Side-chain substitutions in a nanobody against an S24 family peptidase

A protein surface that mixes greasy, polar and charged groups poses a problem of balance. A binder gains by covering nonpolar atoms, but every polar group it buries gives up water and needs a new partner. Here the surface belongs to an S24 family peptidase from an unclassified Paenibacillus, possibly one domain of the full protein, and the binder is a nanobody (VHH). Every structure and outcome below is computed, and none is measured.

Target sequence: MPCNSPFLKILYQIISSWRRNMGKFSYRATDNSMSGDRIYIGDVLIIEETQSYLPNEICAIANQSDISMLEFRRVEETETGHRLKASNIEIKEEIREHVIIVGRVVMAYRTP

Starting nanobody: EVQLVESGGGLVQAGGSLRLSCVASGIESLSDWVAWYRQPPGNERDWVATIFNDRIIYADSVKGRFTVSRDNAKNTLYLQMNSLEPEDTATYYCWDQLWAIWGQGTLVTVSS

Modelled complex:
């Protein structure tokens, strides 16, 4: 497991820290990636901390470019990595070798 | 109105210490996801440290020298900075993910 990148090391530290506390947290959506599920910018998501997931669940994953942010995708395993699917039709699915699962979305609230 | 207000910045010699505060007003409490960032002169904003629920995570560049804490009764986030170096010179910002707000920043200048 090559962890030469400072960002990857920080992301690993975040994951290790979260393993010890099985809980829920709130997160305000910062994009419309899951708009097909009626999740829009500004909505408050309730995320259950977990590293496990099912293909039909919306996962919160650590953003590779900005560790203070999460991406939201459905995730499927592939032979070469993970297939990430947004429900926003304007966002193409991608294959990513390394994905850090932070949790899964269990509830969403529309803010006024 | 919702505000984050940083204070405690100033001029300090290398090797010295400062304690920054970030006071939240207009909300009942800081969220479960709060952070300190800094912006060195002429550079992009860099992540410094995060409190996420009961977990605390630091950037490698400040680990061992900086300590973040919070006082929920006072709606205040703290950053204790020890062993300051000229490279720590920056405007320091606090951030609350859920409320999507930044503070105004407080300037820390570390001279040799």
């Amino acid at each position: 497991m090559p962890c030469n990148s400072p960002f990857l090391k920080i992301l690993y530290q975040i994951i290790s820290s979260w393993r010890r506390n099985m809980g829920k947290f709130s997160y305000r959506a910062t994009d419309n990636s899951m708009s097909g599920d009626r999740i829009y910018i500004g909505d408050v998501l309730i995320i259950e901390e977990t590293q496990s997931y099912l293909p039909n669940e919306i996962c919160a994953i650590a953003n590779q470019s900005d560790i203070s942010m999460l991406e939201f995708r459905r995730v499927e395993e592939t032979e070469t990595g993970h297939r990430l699917k947004a429900s926003n039709i304007e966002i193409k699915e991608e294959i990513r070798e390394h994905v850090i699962i932070v949790g899964r979305v269990v509830m969403a609230y529309r803010t006024p | 109105e919702v505000q984050l207000v940083e204070s405690g910045g100033g001029l300090v010699q290398a090797g010295g210490s400062l304690r920054l505060s970030c006071v939240a007003s207009g909300i009942e409490s800081l969220s479960d996801w709060v952070a300190w960032y800094r912006q060195p002169p002429g550079n992009e904003r860099d992540w410094v440290a995060t409190i996420f629920n009961d977990r605390i995570i630091y950037a490698d560049s400040v680990k061992g020298r900086f300590t973040v804490s919070r006082d929920n009764a006072k709606n205040t986030l703290y950053l204790q900075m020890n062993s300051l170096e000229p490279e720590d010179t920056a405007t320091y910002y606090c951030w609350d993910q859920l409320w999507a707000i930044w503070g105004q920043g407080t300037l820390v200048t570390v001279s040799s």

Residues are numbered sequentially along each chain, without an antibody numbering scheme. All substitutions are in the nanobody, and each variant is made from and compared with the best design so far, called the working design. At first this is the starting nanobody, which the model cannot place reliably on the target.

1. F52S replaces an aromatic ring in CDR2 with a small hydroxyl side chain. Without a settled complex, F52 has no assignable contacts. The predicted binding outcome, relative to the working design, is a wash. The variant's placement is also uncertain, so it reveals little about the position and is set aside.

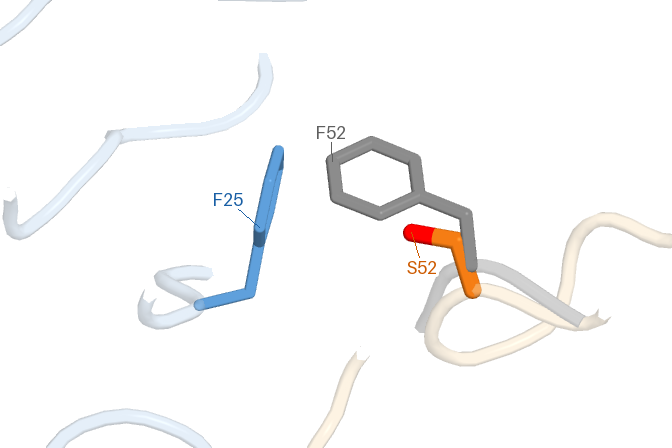
F52S near target F25, with the old side chain in gray, the new one in orange and target residues in blue. Each close-up shows one of several predicted models, with close polar atoms joined by dashes; the description keeps to bonds found in a majority of the models.

2. L98E puts a negative charge in CDR3, in place of a leucine with no known partners. Benchmarked against the working design, the variant ranks lower for predicted binding. It has no dependable pose either, so contacts cannot explain the loss.

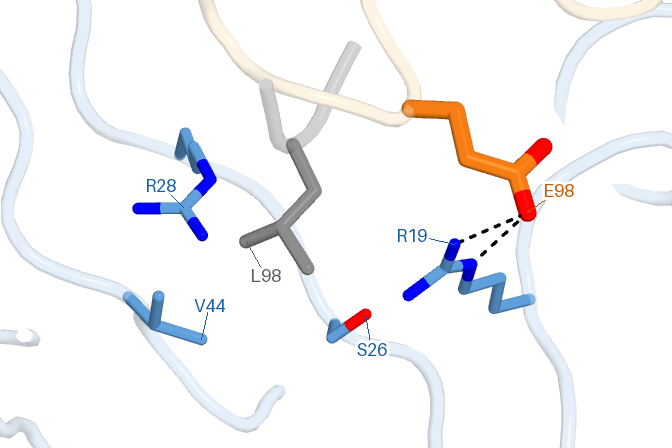
L98E with target R19, S26, R28 and V44.

3. R55F exchanges a CDR2 arginine, likewise unplaced, for an aromatic ring. The variant is expected to roughly equal the working design in binding the target. Its position remains unresolved, and R55 is kept.

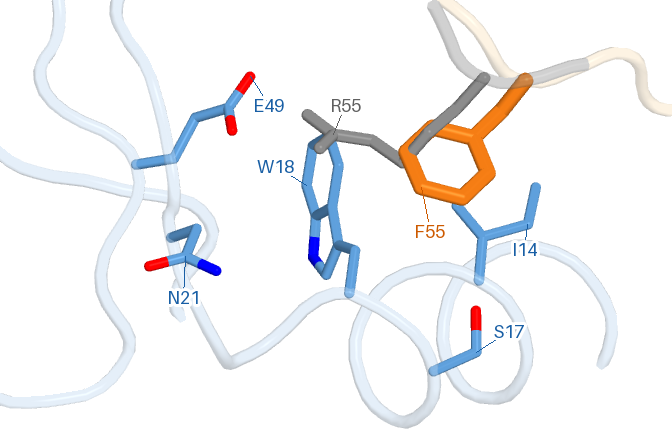
R55F with target I14, W18 and E49.

4. Q97W replaces a CDR3 glutamine, whose contacts are unknown, with a bulky indole. The modelled association with the target seems to deteriorate. No credible arrangement of the two proteins emerges to show why.

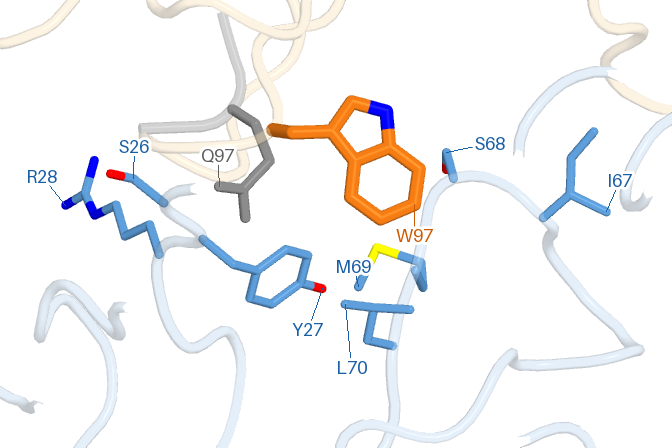
Q97W with target Y27, R28, S68 and M69.

5. F52L and D54P in CDR2 are combined with L98W in CDR3; none of the old residues has an established partner. The computed outcome, compared with the working design, is a loss. The complex is still undefined, and the three effects cannot be separated.

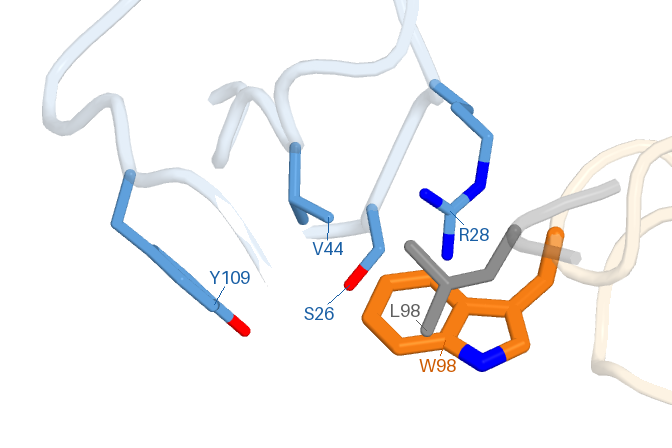
L98W with target S26, R28, V44 and Y109.

6. W33I replaces a CDR1 tryptophan, also without defined contacts, with a smaller, branched hydrocarbon. Against the working design, the variant ranks far higher for predicted binding. A well-defined complex appears, with I33 lying against target F25, Y27 and S68. The indole was probably too bulky for this spot, whereas isoleucine offers nonpolar contact and lets the surrounding loops approach. This variant becomes the working design.

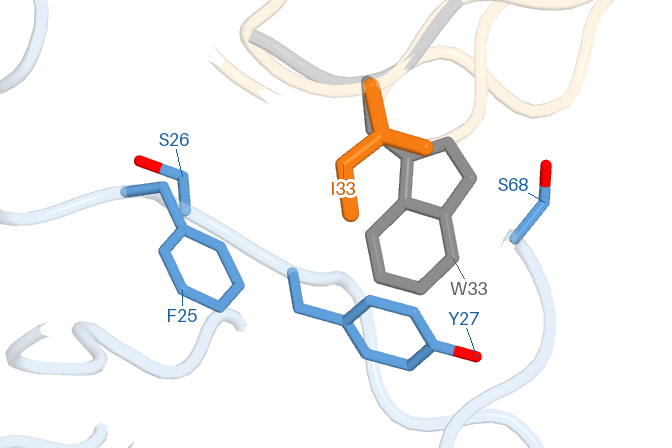
W33I with target F25, S26, Y27 and S68.

7. F52R alters a CDR2 residue that now rests on target F25, L70 and V102. The variant is expected to surpass the working design by a wide margin. R52 keeps the contacts with F25 and V102 but leaves L70, and binder D32 gains a hydrogen bond to target Y12. Arginine may suit the spot because its hydrocarbon stem covers nonpolar atoms while its tip stays hydrated, although these contacts hardly account for so large a gain. R52 is carried forward.

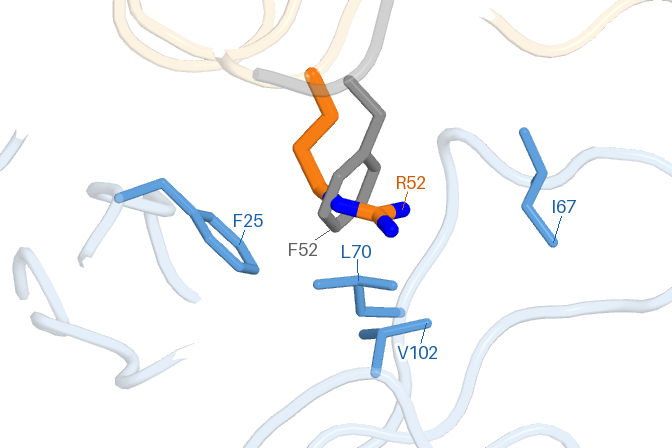
F52R with target F25, I67, L70 and V102.

8. D32E and I33L in CDR1 accompany I57F in CDR2. D32 touches target R19 and F25, forms a salt bridge with R19, and hydrogen-bonds to Y12 and S26; I33 meets F25, Y27 and S68, and I57 meets I67. With these substitutions, the modelled association seems to improve. E32 retains R19, F25 and the bond to the S26 backbone but releases Y12. L33 keeps Y27 and S68, and F57 stays on I67. Elsewhere, binder R52 gains a salt bridge with target E49 and binder L98 reaches S26, while binder E28, S31 and T50 each lose a contact. The new charge pair may contribute, but no single substitution can be credited. All three enter the working design.

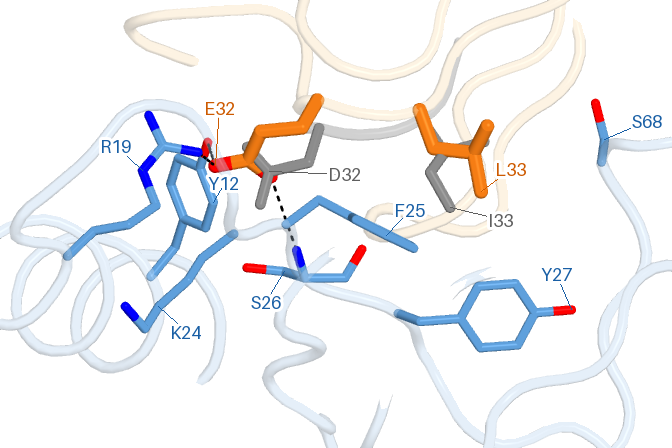
D32E and I33L with target Y12, R19, F25, S26, Y27 and S68.

9. E32V removes the CDR1 carboxylate that pairs with target R19 and accepts a hydrogen bond from the S26 backbone. The predicted outcome is a loss relative to the working design. Valine still touches R19 and F25 but can make neither polar interaction. The nanobody shifts, bringing its D54 close to the like-charged target E49 and moving its L98 from S26 to I15. Nonpolar contact alone seems a poor replacement for an acid here, and E32 stays.

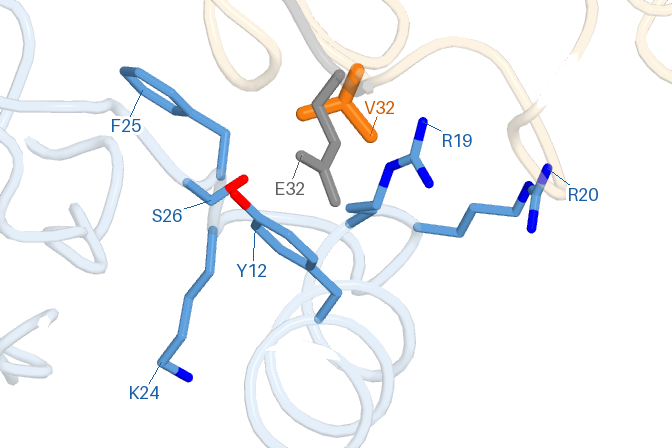
E32V with target R19, F25 and S26.

10. T50L and F57T in CDR2 are combined with Q97F in CDR3. T50 and F57 both touch target I67, and T50 hydrogen-bonds to S68; Q97 lies along Y27 and R28 and bonds to the R28 backbone. Benchmarked against the working design, the variant ranks far lower for predicted binding. It can no longer be placed reliably. Two hydrogen-bonding side chains and a ring on I67 have gone together, and any of these changes could be responsible.

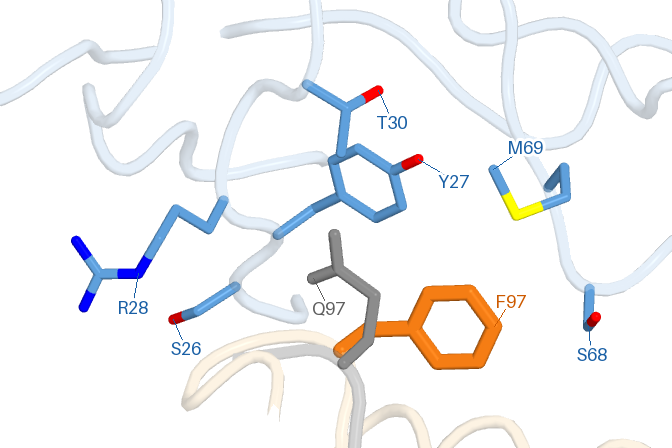
Q97F with target Y27, R28, S68 and M69.

11. N53H and F57W in CDR2 accompany I101W in CDR3. N53 hydrogen-bonds to the backbone of target K24, F57 covers I67, and I101 has no lasting partner. The variant is expected to fall far short of the working design. H53 keeps the bond and adds contact with K24 and F25, W57 remains on I67, and W101 reaches target P2 and the C3 backbone. However, binder R55 loses its salt bridge with E49, and L33 leaves S68. The larger rings may disturb the existing fit by more than their added contacts repay.

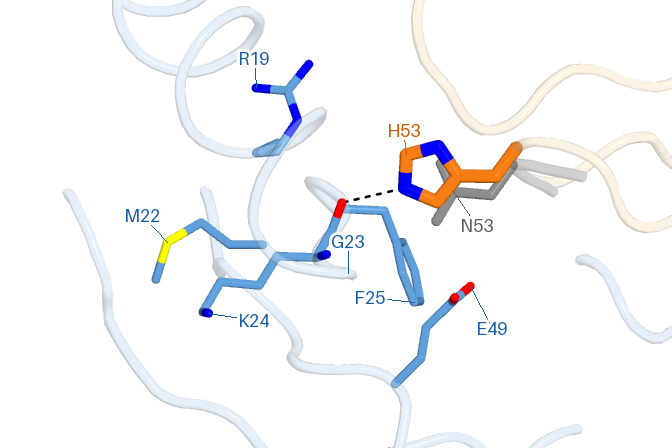
N53H with target K24, F25 and E49.

12. I27S makes a CDR1 residue smaller and more polar at a position with no persistent target contact. The modelled association seems to hold. S27 finds no partner either. Binder D54 nears target E49, L33 leaves S68, and E32 loses its bond to the S26 backbone, so these details appear to tolerate some variation. With no clear gain, I27 is kept.

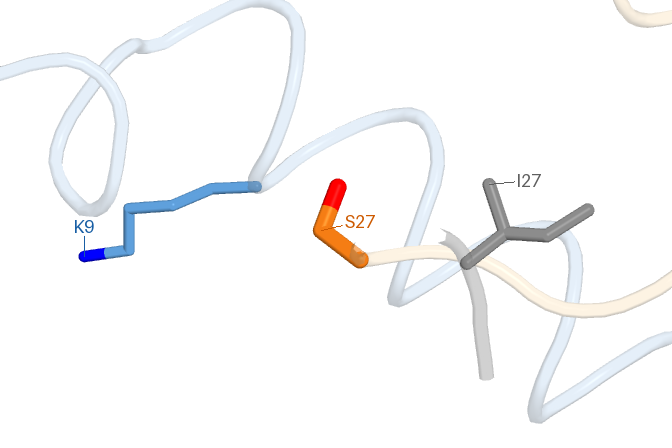
I27S with target K9.

13. W95S removes the CDR3 indole that lies against target S68 and M69. The computed outcome, set against the working design, is a large loss. The model no longer settles on a complex. Because this is a single substitution, it points directly to W95, whose broad ring probably supports the target loop in a way serine cannot.

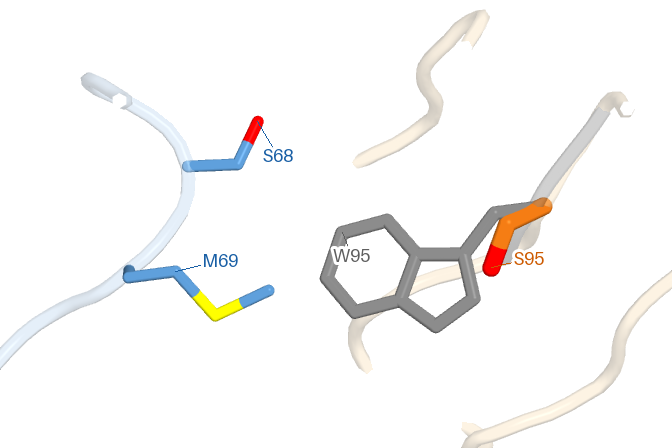
W95S with target S68 and M69.

14. D54A and F57L in CDR2 are joined by A100L in CDR3. D54 has no regular partner, F57 rests on target I67, and A100 only grazes R28. Against the working design, the variant ranks lower for predicted binding. A54 remains free, L57 keeps I67, and L100 makes fuller contact with R28. Meanwhile, binder R55 loses its salt bridge with E49, and E32 its bond to the S26 backbone. These losses may outweigh the added packing, though the responsible substitution is unclear.

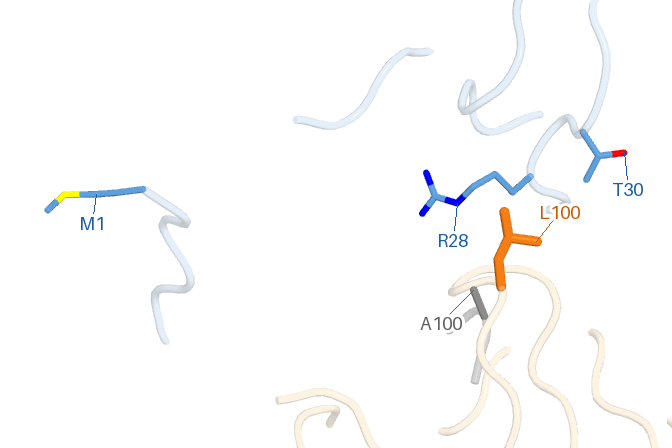
A100L with target M1, R28 and T30.

15. G26K in CDR1, T50Q in CDR2 and I101F in CDR3 are made together. Of the old residues, only T50 engages the target consistently, at I67 and S68. The variant is expected to bind far less well than the working design. Q50 keeps the hydrogen bond to S68 and adds one to the I67 backbone, K26 brushes target N4 and K9, and F101 meets P2, while binder L33 leaves S68. The contacts do not explain so large a decline; crowding at position 50 or loss of the flexible glycine are possibilities.

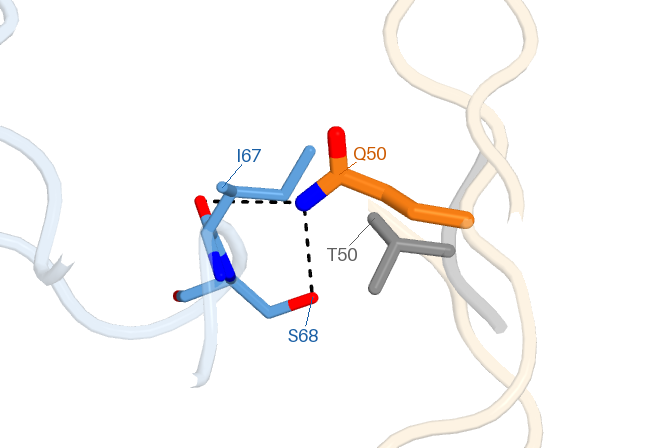
T50Q with target I67 and S68.

16. G26F and S31R in CDR1 accompany R55A in CDR2. G26 and S31 have no stable contacts, while R55 forms a salt bridge with target E49. The modelled association seems to deteriorate sharply. F26 finds no partner, R31 only skims target R19, and A55 loses E49, which now hydrogen-bonds to binder N53. The nanobody shifts, drawing its W95 off S68 and its E32 off F25. The missing charge pair is a plausible cause, but the CDR1 substitutions may share the blame.

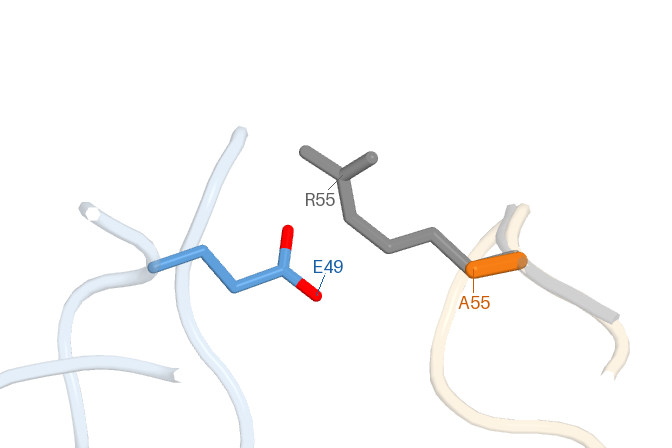
R55A with target E49.

17. E28Y and E32G in CDR1 are combined with N53D in CDR2. E28 lightly touches target Q13, E32 engages R19, F25 and S26, and N53 bonds to the K24 backbone. The predicted outcome is a large loss relative to the working design. Y28 has no steady partner, and G32 merely brushes target W18. D53 bonds to the G23 backbone and sits near the like-charged E49, while the nanobody moves and its CDR3 picks up target L11 and I15. Removing one charge attraction while adding a repulsion probably contributes, though neither is isolated.

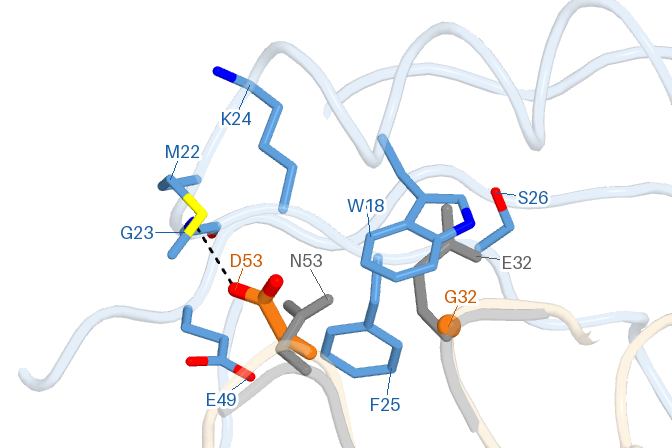
N53D and E32G with target W18, G23, K24, F25 and E49.

18. S31L enlarges a CDR1 serine that has no sustained contact with the target. Benchmarked against the working design, the variant ranks lower for predicted binding. L31 makes only glancing contact with target Y12; binder T50 gains packing on S68, but E32 loses F25. The leucine may unsettle its neighbor while burying little surface itself, and S31 is kept.

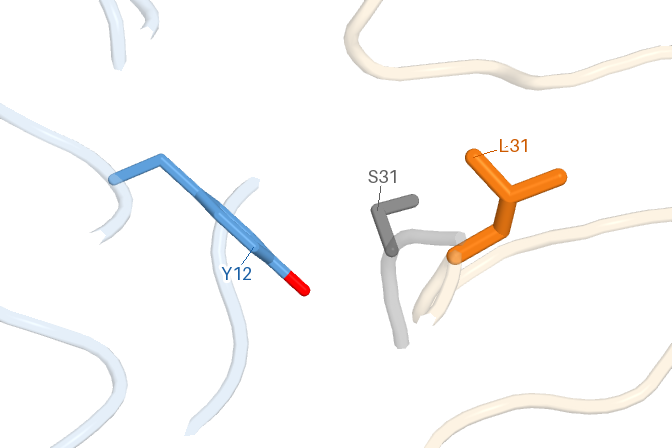
S31L with target Y12.

The best design overall is variant 8, which differs from the start by D32E, W33L, F52R and I57F. It has a confidently modelled interface and is predicted to bind far better than the starting nanobody.

Final nanobody: EVQLVESGGGLVQAGGSLRLSCVASGIESLSELVAWYRQPPGNERDWVATIRNDRIFYADSVKGRFTVSRDNAKNTLYLQMNSLEPEDTATYYCWDQLWAIWGQGTLVTVSS

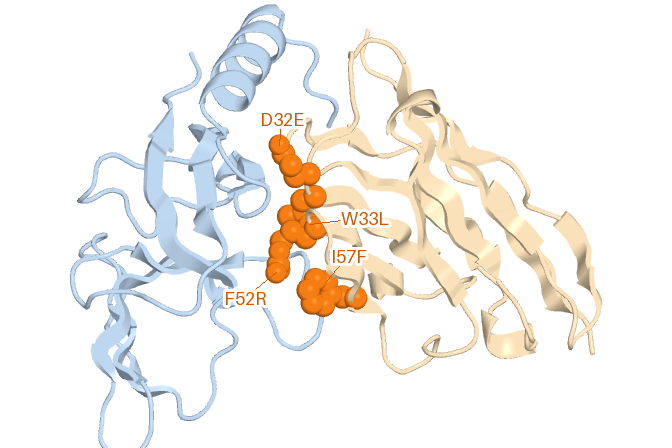
The whole final complex, with the target in pale blue, the binder in pale orange and the side chains that differ from the start as orange spheres.

The predictions favor a binder that covers the target strand from K24 to R28 and the loop from D66 to M69, with matched charges alongside. Single substitutions give the firmest guidance: an aliphatic residue in preference to tryptophan at binder position 33, tryptophan at 95 against target S68 and M69, arginine at 52 over F25 and V102 and within reach of E49, and an acid at 32 facing R19.

Other preferences rest on the modelled contacts and on less decisive variants. Binder R55 supplies a second positive charge for E49, while the side chains of T50, N53 and Q97 are suited to their hydrogen bonds with S68 and the K24 and R28 backbones. Binder F57 and the framework residues Y37 and W47 cover the target's D66 and I67 between them, L98 meets S26 and V44, and W99 rests on Y12. The predictions argue against shrinking W95 to serine or removing the charge at 32, and, less firmly, against placing an acid near E49 or adding bulk at peripheral positions such as 26, 31 and 101, where extra contacts bring no computed gain.